# Side-chain requirements of a minibinder against a *Desulfofundulus* thioredoxin-like protein

The target, a thioredoxin-like fold domain-containing protein from *Desulfofundulus*, is represented by this sequence: MGKRVNILIFGTTPPCQKCLQAEKEARQAAARFPPGEVAVEKQDALSETGQKYGIVITPAVVMNGRVVSAGRLLKEPELVELIRKEMGD

The starting design is a 91-residue minibinder: SVEDDFAQVKLFVKLSIRFFPRKEEPGEEFWRLLREEGDYRAAADAFVEIYRKLSRREKRIALSRLETLVKVLSGEIKEVIEEIIRRVKRQ

In silico complex, binder last:
Amino acid sequence: MGKRVNILIFGTTPPCQKCLQAEKEARQAAARFPPGEVAVEKQDALSETGQKYGIVITPAVVMNGRVVSAGRLLKEPELVELIRKEMGD
Amino acid sequence: SVEDDFAQVKLFVKLSIRFFPRKEEPGEEFWRLLREEGDYRAAADAFVEIYRKLSRREKRIALSRLETLVKVLSGEIKEVIEEIIRRVKRQ
Repeated sequence: MGKRVNILIFGTTPPCQKCLQAEKEARQAAARFPPGEVAVEKQDALSETGQKYGIVITPAVVMNGRVVSAGRLLKEPELVELIRKEMGD
Repeated sequence: SVEDDFAQVKLFVKLSIRFFPRKEEPGEEFWRLLREEGDYRAAADAFVEIYRKLSRREKRIALSRLETLVKVLSGEIKEVIEEIIRRVKRQ
């Protein structure tokens, strides 16, 4: 079993259209994996966590503490591939 | 979209206000001119004035953020930020 993957999706409040789509793509990607293996959480870019990661543009995706995208919409297929890599192939 | 571009600029403004509390009112003026009045020239003037009053460290951070921001914008909003970048680099 590979390691658990935690995905943070950073967006504005209220969320921009790309931010809404980024969350949708991430949840769709997570659904391709057994329950409990991939978690998706939406966060505000201005939150303490967003400041910790230096988020200045959205959407931004942080996977297990590593910023994998900022300002670009990651679609489900690319997210699935990134998740698999994070799990330890 | 134009609304996504405004959301990005608003995030940038809020980051600047949080980082530089004494500049809250000038940041709000920039946003009002840009978003509410659509006066892009006046908005650029207002931001350049904010920038001029920043410390050296604050200027480096603000310029870095402007250069990151401009990459995700389009149209007239992108042009406004590009003009701001050109003007602040001359300082």

The site consists mostly of loops. Target Ala45, Leu46, Val56 and Ile57 form a nonpolar surface, while Thr58 and the start of the helix bearing Gln17 and Lys18 offer hydrogen-bonding groups. The binder meets them with its helices 1 and 4. Every structure and outcome described here is computed rather than measured.

Each design carries substitutions in the binder and is compared with the parent, the best design up to that point.

## Helix 1 opposite target Leu46

L15Y+R18W is predicted to weaken binding greatly. In the parent, binder Leu15 rests against target Leu46 and Val56, and binder Arg18 both contacts Leu46 and hydrogen-bonds to its backbone. The variant has no reliable bound pose. Two aromatic rings may be hard to accommodate here, and tryptophan lacks arginine's flexible reach.

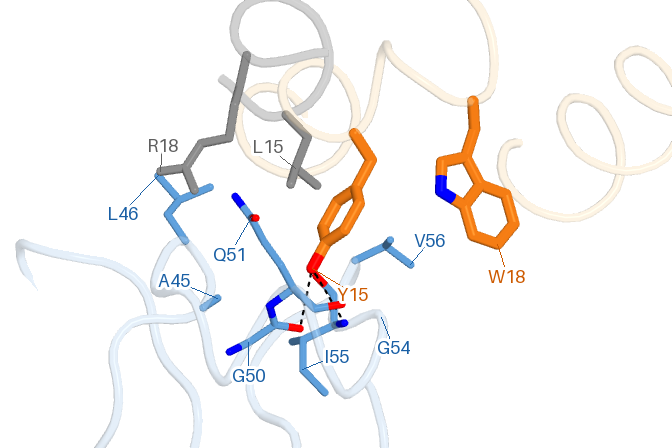
L15Y+R18W near target Leu46, Gln51 and Val56, with old side chains in gray, new ones in orange and target residues in blue. Each close-up shows one of several predicted models, with close polar atoms joined by dashes; the discussion ignores those that don't recur across predictions.

Modeling suggests that, with L15P+R18V, the binder loses much of its affinity. The same contacts are at stake, and again no dependable complex emerges. Proline probably disturbs helix 1, while the valine side chain cannot donate a hydrogen bond.

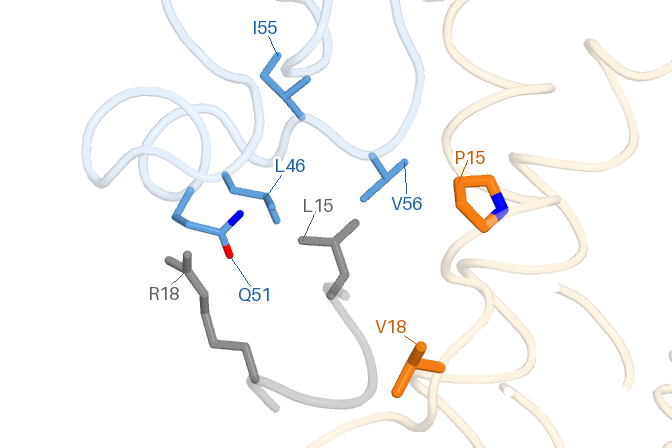
L15P+R18V laid onto the parent's pose, beside target Leu46, Gln51 and Val56.

## The polar contacts and helix 4

When D4N+L69F is introduced, predicted binding declines sharply. Binder Asp4 lies against target Cys16 and Gln17 and hydrogen-bonds to the backbone of Gln17 and Lys18, whereas binder Leu69 only grazes target Ile57. The variant cannot be placed with confidence. A carboxylate suits the exposed amide groups at the start of a helix, so losing the charge may be costly, although the added phenylalanine could also be responsible.

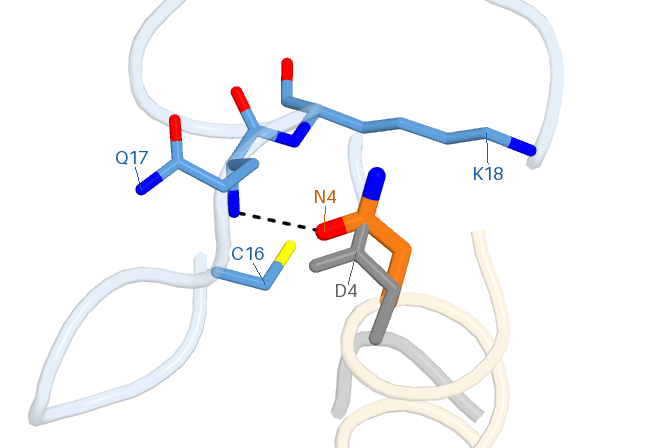
D4N beside target Cys16, Gln17 and Lys18.

On the modeled evidence, Q8N+R65L is a gain for binding. Binder Asn8 keeps the hydrogen bonds that Gln8 makes to target Thr58, including its backbone, but now packs against Ile57 instead of Thr58. Binder Leu65, like Arg65 before it, contacts target Val56. The shorter amide may hold its bonds with less loss of freedom, and leucine plausibly suits a nonpolar partner better, but the two effects cannot be separated. This design becomes the parent.

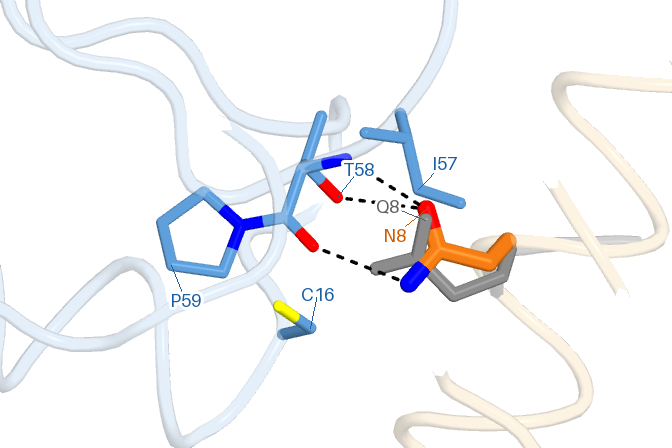
Q8N beside target Ile57 and Thr58.

## The first turns of helix 1

D4G+A7M is expected to weaken binding severely. No convincing pose remains. Glycine removes the carboxylate that binds the backbone of target Gln17 and Lys18, and it also favors helices poorly. Methionine puts a long side chain where binder Ala7 fits against target Thr12, possibly crowding it.

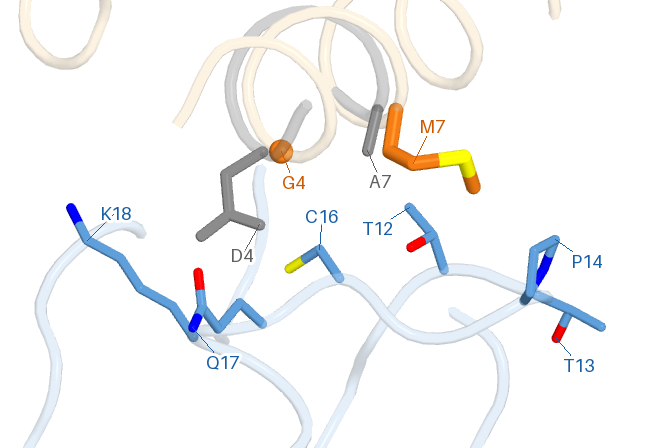
D4G+A7M laid onto the parent's pose, near target Thr12, Cys16, Gln17 and Lys18.

With D4A+L11F, the models indicate a large loss of affinity. In the parent, binder Leu11 sits among target Ala45, Leu46, Val56 and Ile57, at the center of the nonpolar surface. The variant's placement is uncertain. A rigid ring may fit this space poorly, and alanine cannot replace the hydrogen bonds of binder Asp4.

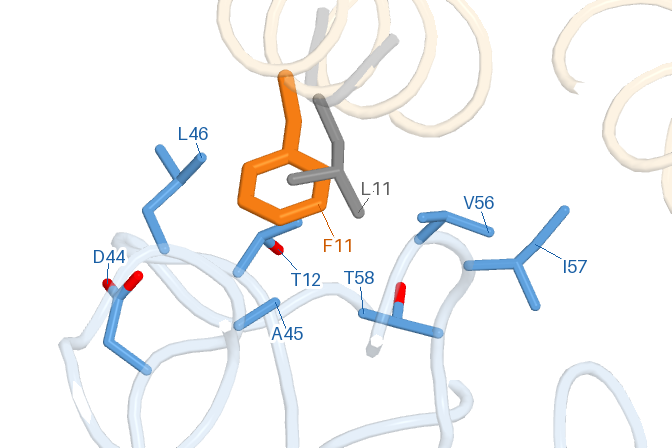
L11F laid onto the parent's pose, among target Ala45, Leu46, Val56 and Ile57.

When the parent receives L11Q+K14R, computed binding falls steeply. The models do not settle on a complex. Glutamine brings a polar amide into the nonpolar surroundings of binder Leu11, where burial would probably be unfavorable. Arginine keeps the charge of binder Lys14, which lies along target Leu46, and seems the milder change, though it is not tested alone.

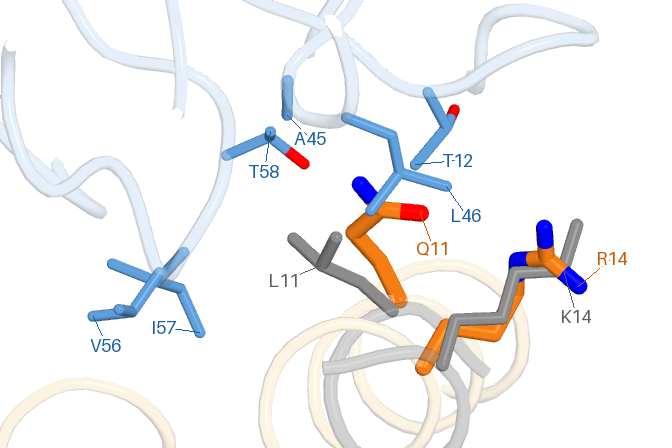
L11Q+K14R near target Ala45, Leu46, Val56 and Ile57.

## The margins of the nonpolar surface

R18I+T68M is, by prediction, a major loss for binding. In the parent, binder Arg18 hydrogen-bonds to the backbone of target Leu46 and leans on Gln51, whereas Ile18 only brushes these two residues. Binder Thr68 contacts target Val56 and Ile57, but Met68 keeps only Val56. Binder Leu69 now packs against Ile57, which apparently does not compensate for the lost bond and contacts.

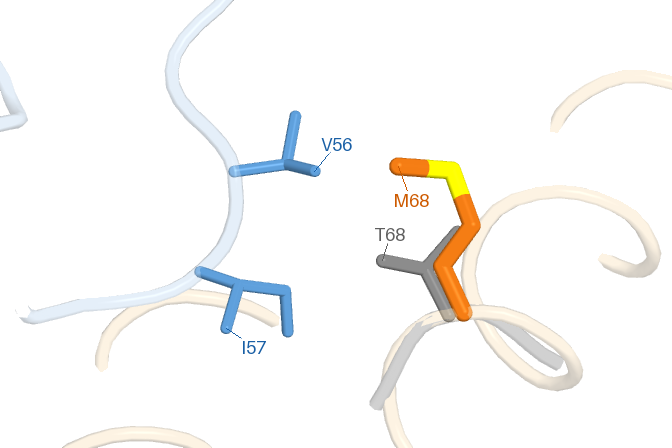
T68M beside target Val56 and Ile57.

A7K+L15M is predicted to weaken binding substantially. The variant lacks a trustworthy pose. Lysine places length and charge where binder Ala7 meets target Thr12. Methionine remains nonpolar, but may not reproduce the fit of branched Leu15 against target Leu46 and Val56.

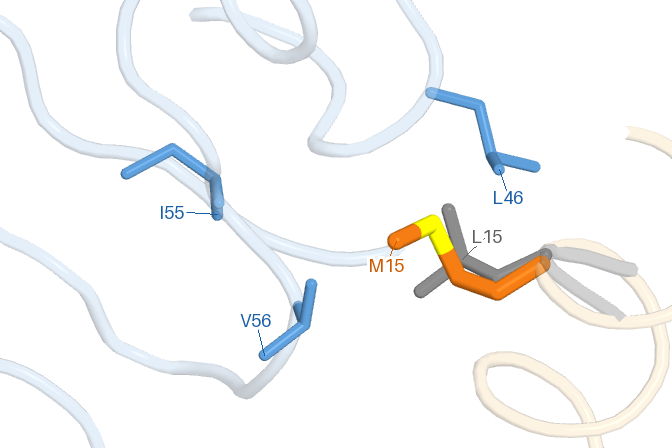
L15M laid onto the parent's pose, beside target Leu46, Ile55 and Val56.

Modeling suggests that A7S+L69M costs the binder much of its affinity. Binder Ser7 makes only glancing contact with target Thr12 and Cys16, in place of alanine's packing on Thr12. Binder Met69 remains as marginal to target Ile57 as leucine is. Such small contact changes do not fully explain so large an effect.

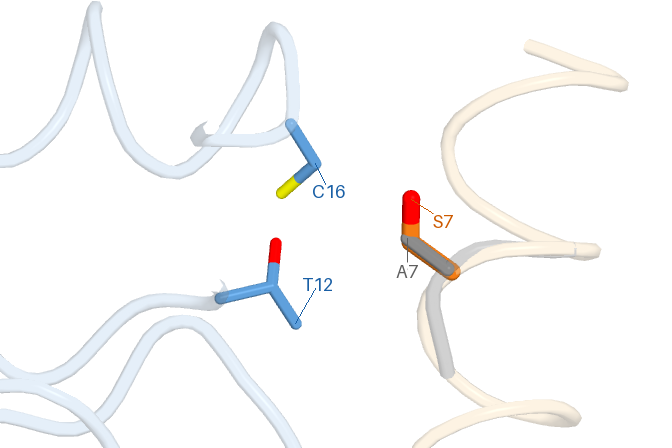
A7S beside target Thr12 and Cys16.

On introduction of A7V+V72A, predicted binding declines markedly. Binder Val7 keeps target Thr12 and adds Cys16. On helix 4, binder Val72 contacts target Ile57 and Gly71, whereas the smaller Ala72 reaches only Ile57. The loss may reflect this thinner packing or valine's lower preference for helices at position 7; an added contact does not by itself make a better design.

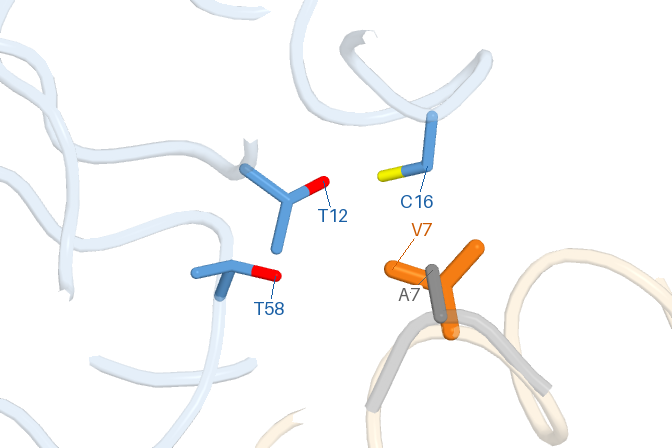
A7V beside target Thr12, Cys16 and Thr58.

The computed effect of A7G+L15Y is a large loss for binding. No bound arrangement is well supported. Glycine removes the methyl group facing target Thr12 and may loosen helix 1, while tyrosine again adds bulk opposite target Leu46 and Val56. Both designs containing Tyr15 fare poorly, which suggests a poor fit without isolating it.

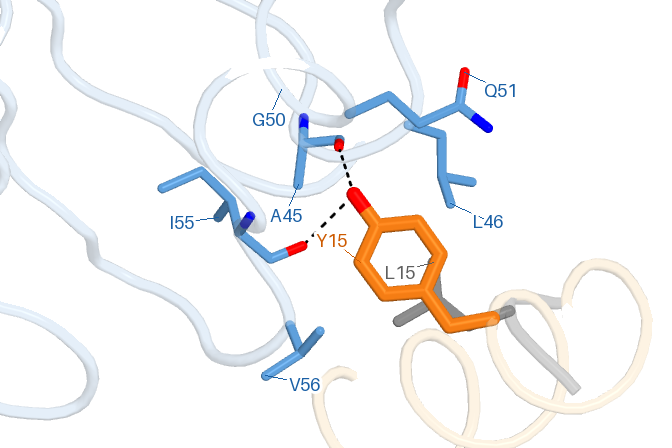
L15Y near target Ala45, Leu46, Gln51 and Val56.

## Position 8 and target Thr58

N8Q+L69K is expected to weaken binding considerably. The model gives no secure pose. Glutamine at position 8 can hydrogen-bond to target Thr58, as the starting design shows, so the reversion alone seems an unlikely cause. Replacing binder Leu69 with lysine may bring an unfavorable charge near target Ile57 or disturb the binder's own packing.

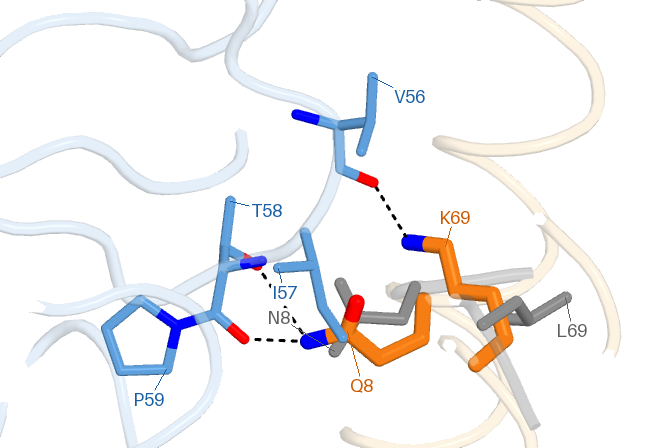
N8Q+L69K near target Val56, Ile57 and Thr58.

With N8L+L15V, modeled affinity drops far below the parent's. The binder's position is again unresolved. Leucine resembles asparagine in size but cannot form its hydrogen bonds to target Thr58. Valine at position 15 is shorter than leucine and may fail to span target Leu46 and Val56.

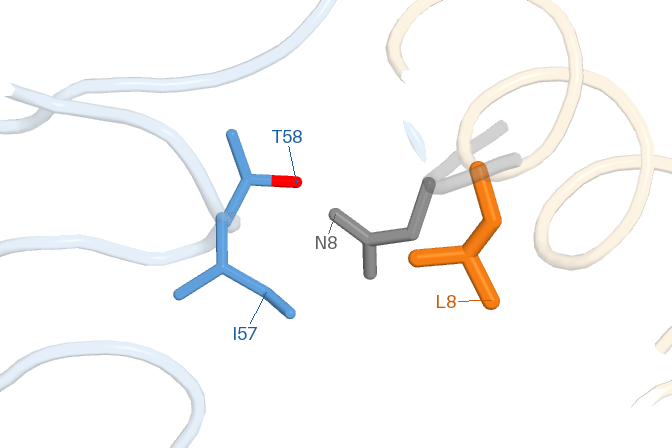
N8L laid onto the parent's pose, beside target Ile57 and Thr58.

## Position 11 and the binder's amino terminus

When S1D+L11K is introduced, predicted binding deteriorates sharply. No credible complex results. Binder Ser1 has no persistent contact with the target, so the likelier cause is lysine, which puts a charge where Leu11 meets target Ala45, Leu46, Val56 and Ile57.

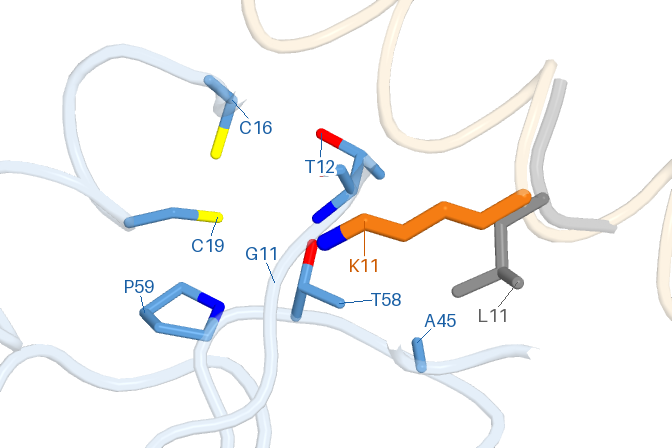
L11K laid onto the parent's pose, near target Thr12, Ala45 and Thr58.

As modeled, D4P+L11F is a heavy loss for binding. The variant has no well-defined pose. Proline cannot make the bonds of binder Asp4 to the backbone of target Gln17 and Lys18, and phenylalanine again changes the shape presented to the nonpolar surface.

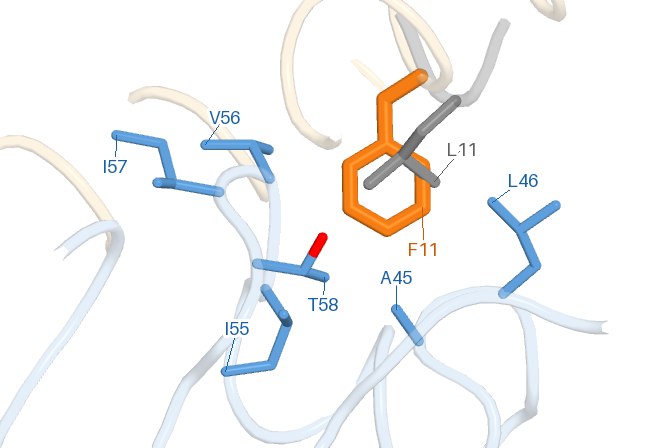
L11F among target Ala45, Leu46, Val56 and Ile57.

D4I+L11F is predicted to weaken binding greatly. Its placement is likewise unreliable. Isoleucine offers no acceptor to the backbone amides of target Gln17 and Lys18. Because every design with binder Phe11 also loses Asp4, the cost of the ring itself remains unknown.

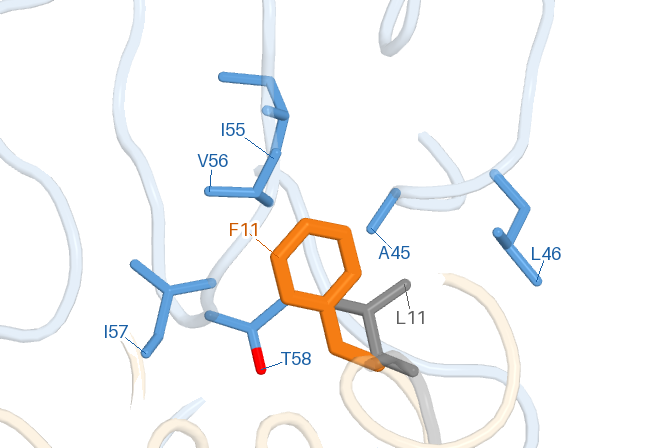
L11F laid onto the parent's pose, near target Leu46, Val56 and Ile57.

Modeling suggests that D4E+L11K brings a large fall in affinity. No dependable pose is found. Glutamate preserves the charge of binder Asp4, but its extra length may misplace the carboxylate relative to target Gln17 and Lys18. Lys11 has now fared poorly with two different partners, consistent with a penalty for charge on the nonpolar surface.

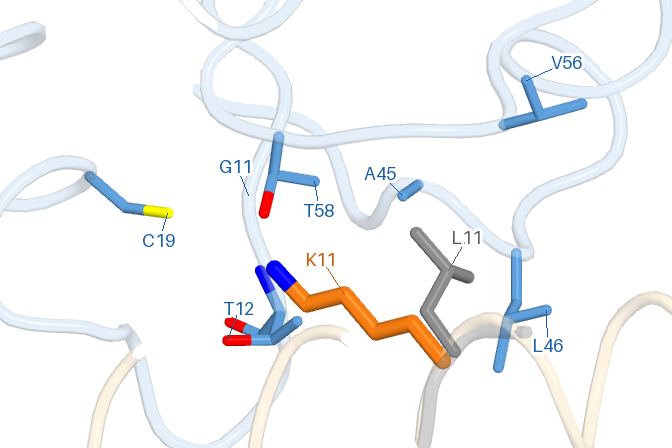
L11K laid onto the parent's pose, near target Ala45, Leu46 and Val56.

## Helices 2 and 5

When G27L+V80T is introduced, predicted binding improves. Neither binder position 27, in helix 2, nor position 80, in helix 5, makes steady contact with the target before or after, so the contacts do not explain the gain. Leucine favors helices more than glycine and might stabilize the fold, but its contribution cannot be separated from threonine's. Both substitutions are retained.

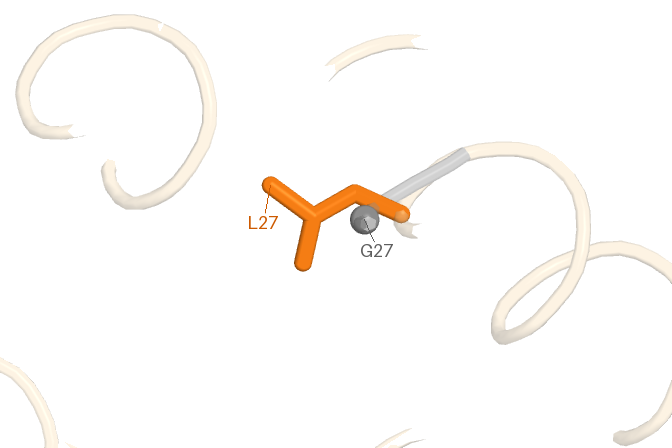
G27L, with no target residue close enough to be drawn.

## What the target asks of a binder

The best design carries Q8N+G27L+R65L+V80T. It is predicted to bind far better than the starting design, and its interface is modeled with confidence.

Final sequence: SVEDDFANVKLFVKLSIRFFPRKEEPLEEFWRLLREEGDYRAAADAFVEIYRKLSRREKRIALSLLETLVKVLSGEIKETIEEIIRRVKRQ

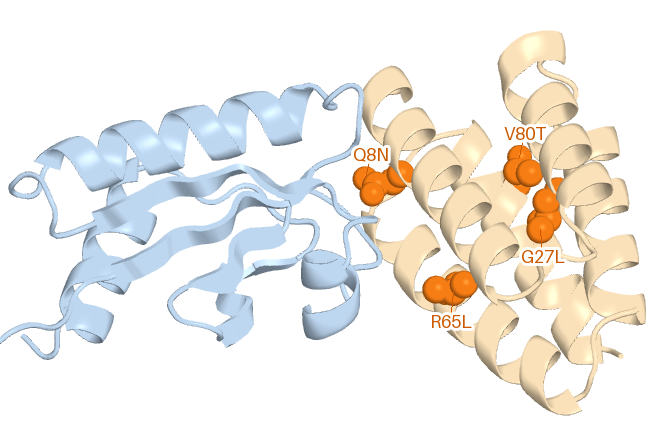
The final complex, with the target in pale blue, the binder in pale orange and side chains that differ from the start as orange spheres.

The predictions favor a compact nonpolar center. Binder Leu11 covers target Ala45, Leu46, Val56 and Ile57, and binder Leu15 adds to the packing on Leu46 and Val56, with the chain of Lys14 alongside Leu46. From helix 4, binder Leu65 meets target Val56, Thr68 meets Val56 and Ile57, and Val72 meets Ile57 and Gly71.

Around this center, the models favor polar side chains that reach the target's backbone: aspartate at binder position 4 for Gln17 and Lys18, a short amide at 8 for Thr58, and arginine at 18 for Leu46. Alanine appears best suited to position 7, against target Thr12.

The predictions disfavor polar or charged residues at position 11, aromatic rings at 11 and 15, proline or glycine in helix 1, and the removal of any of these hydrogen bonds. Designs that replace binder Ala7 or Leu69, or shorten Val72, also fare poorly. Since all substitutions come in pairs, these preferences are inferences rather than separate measures of each position.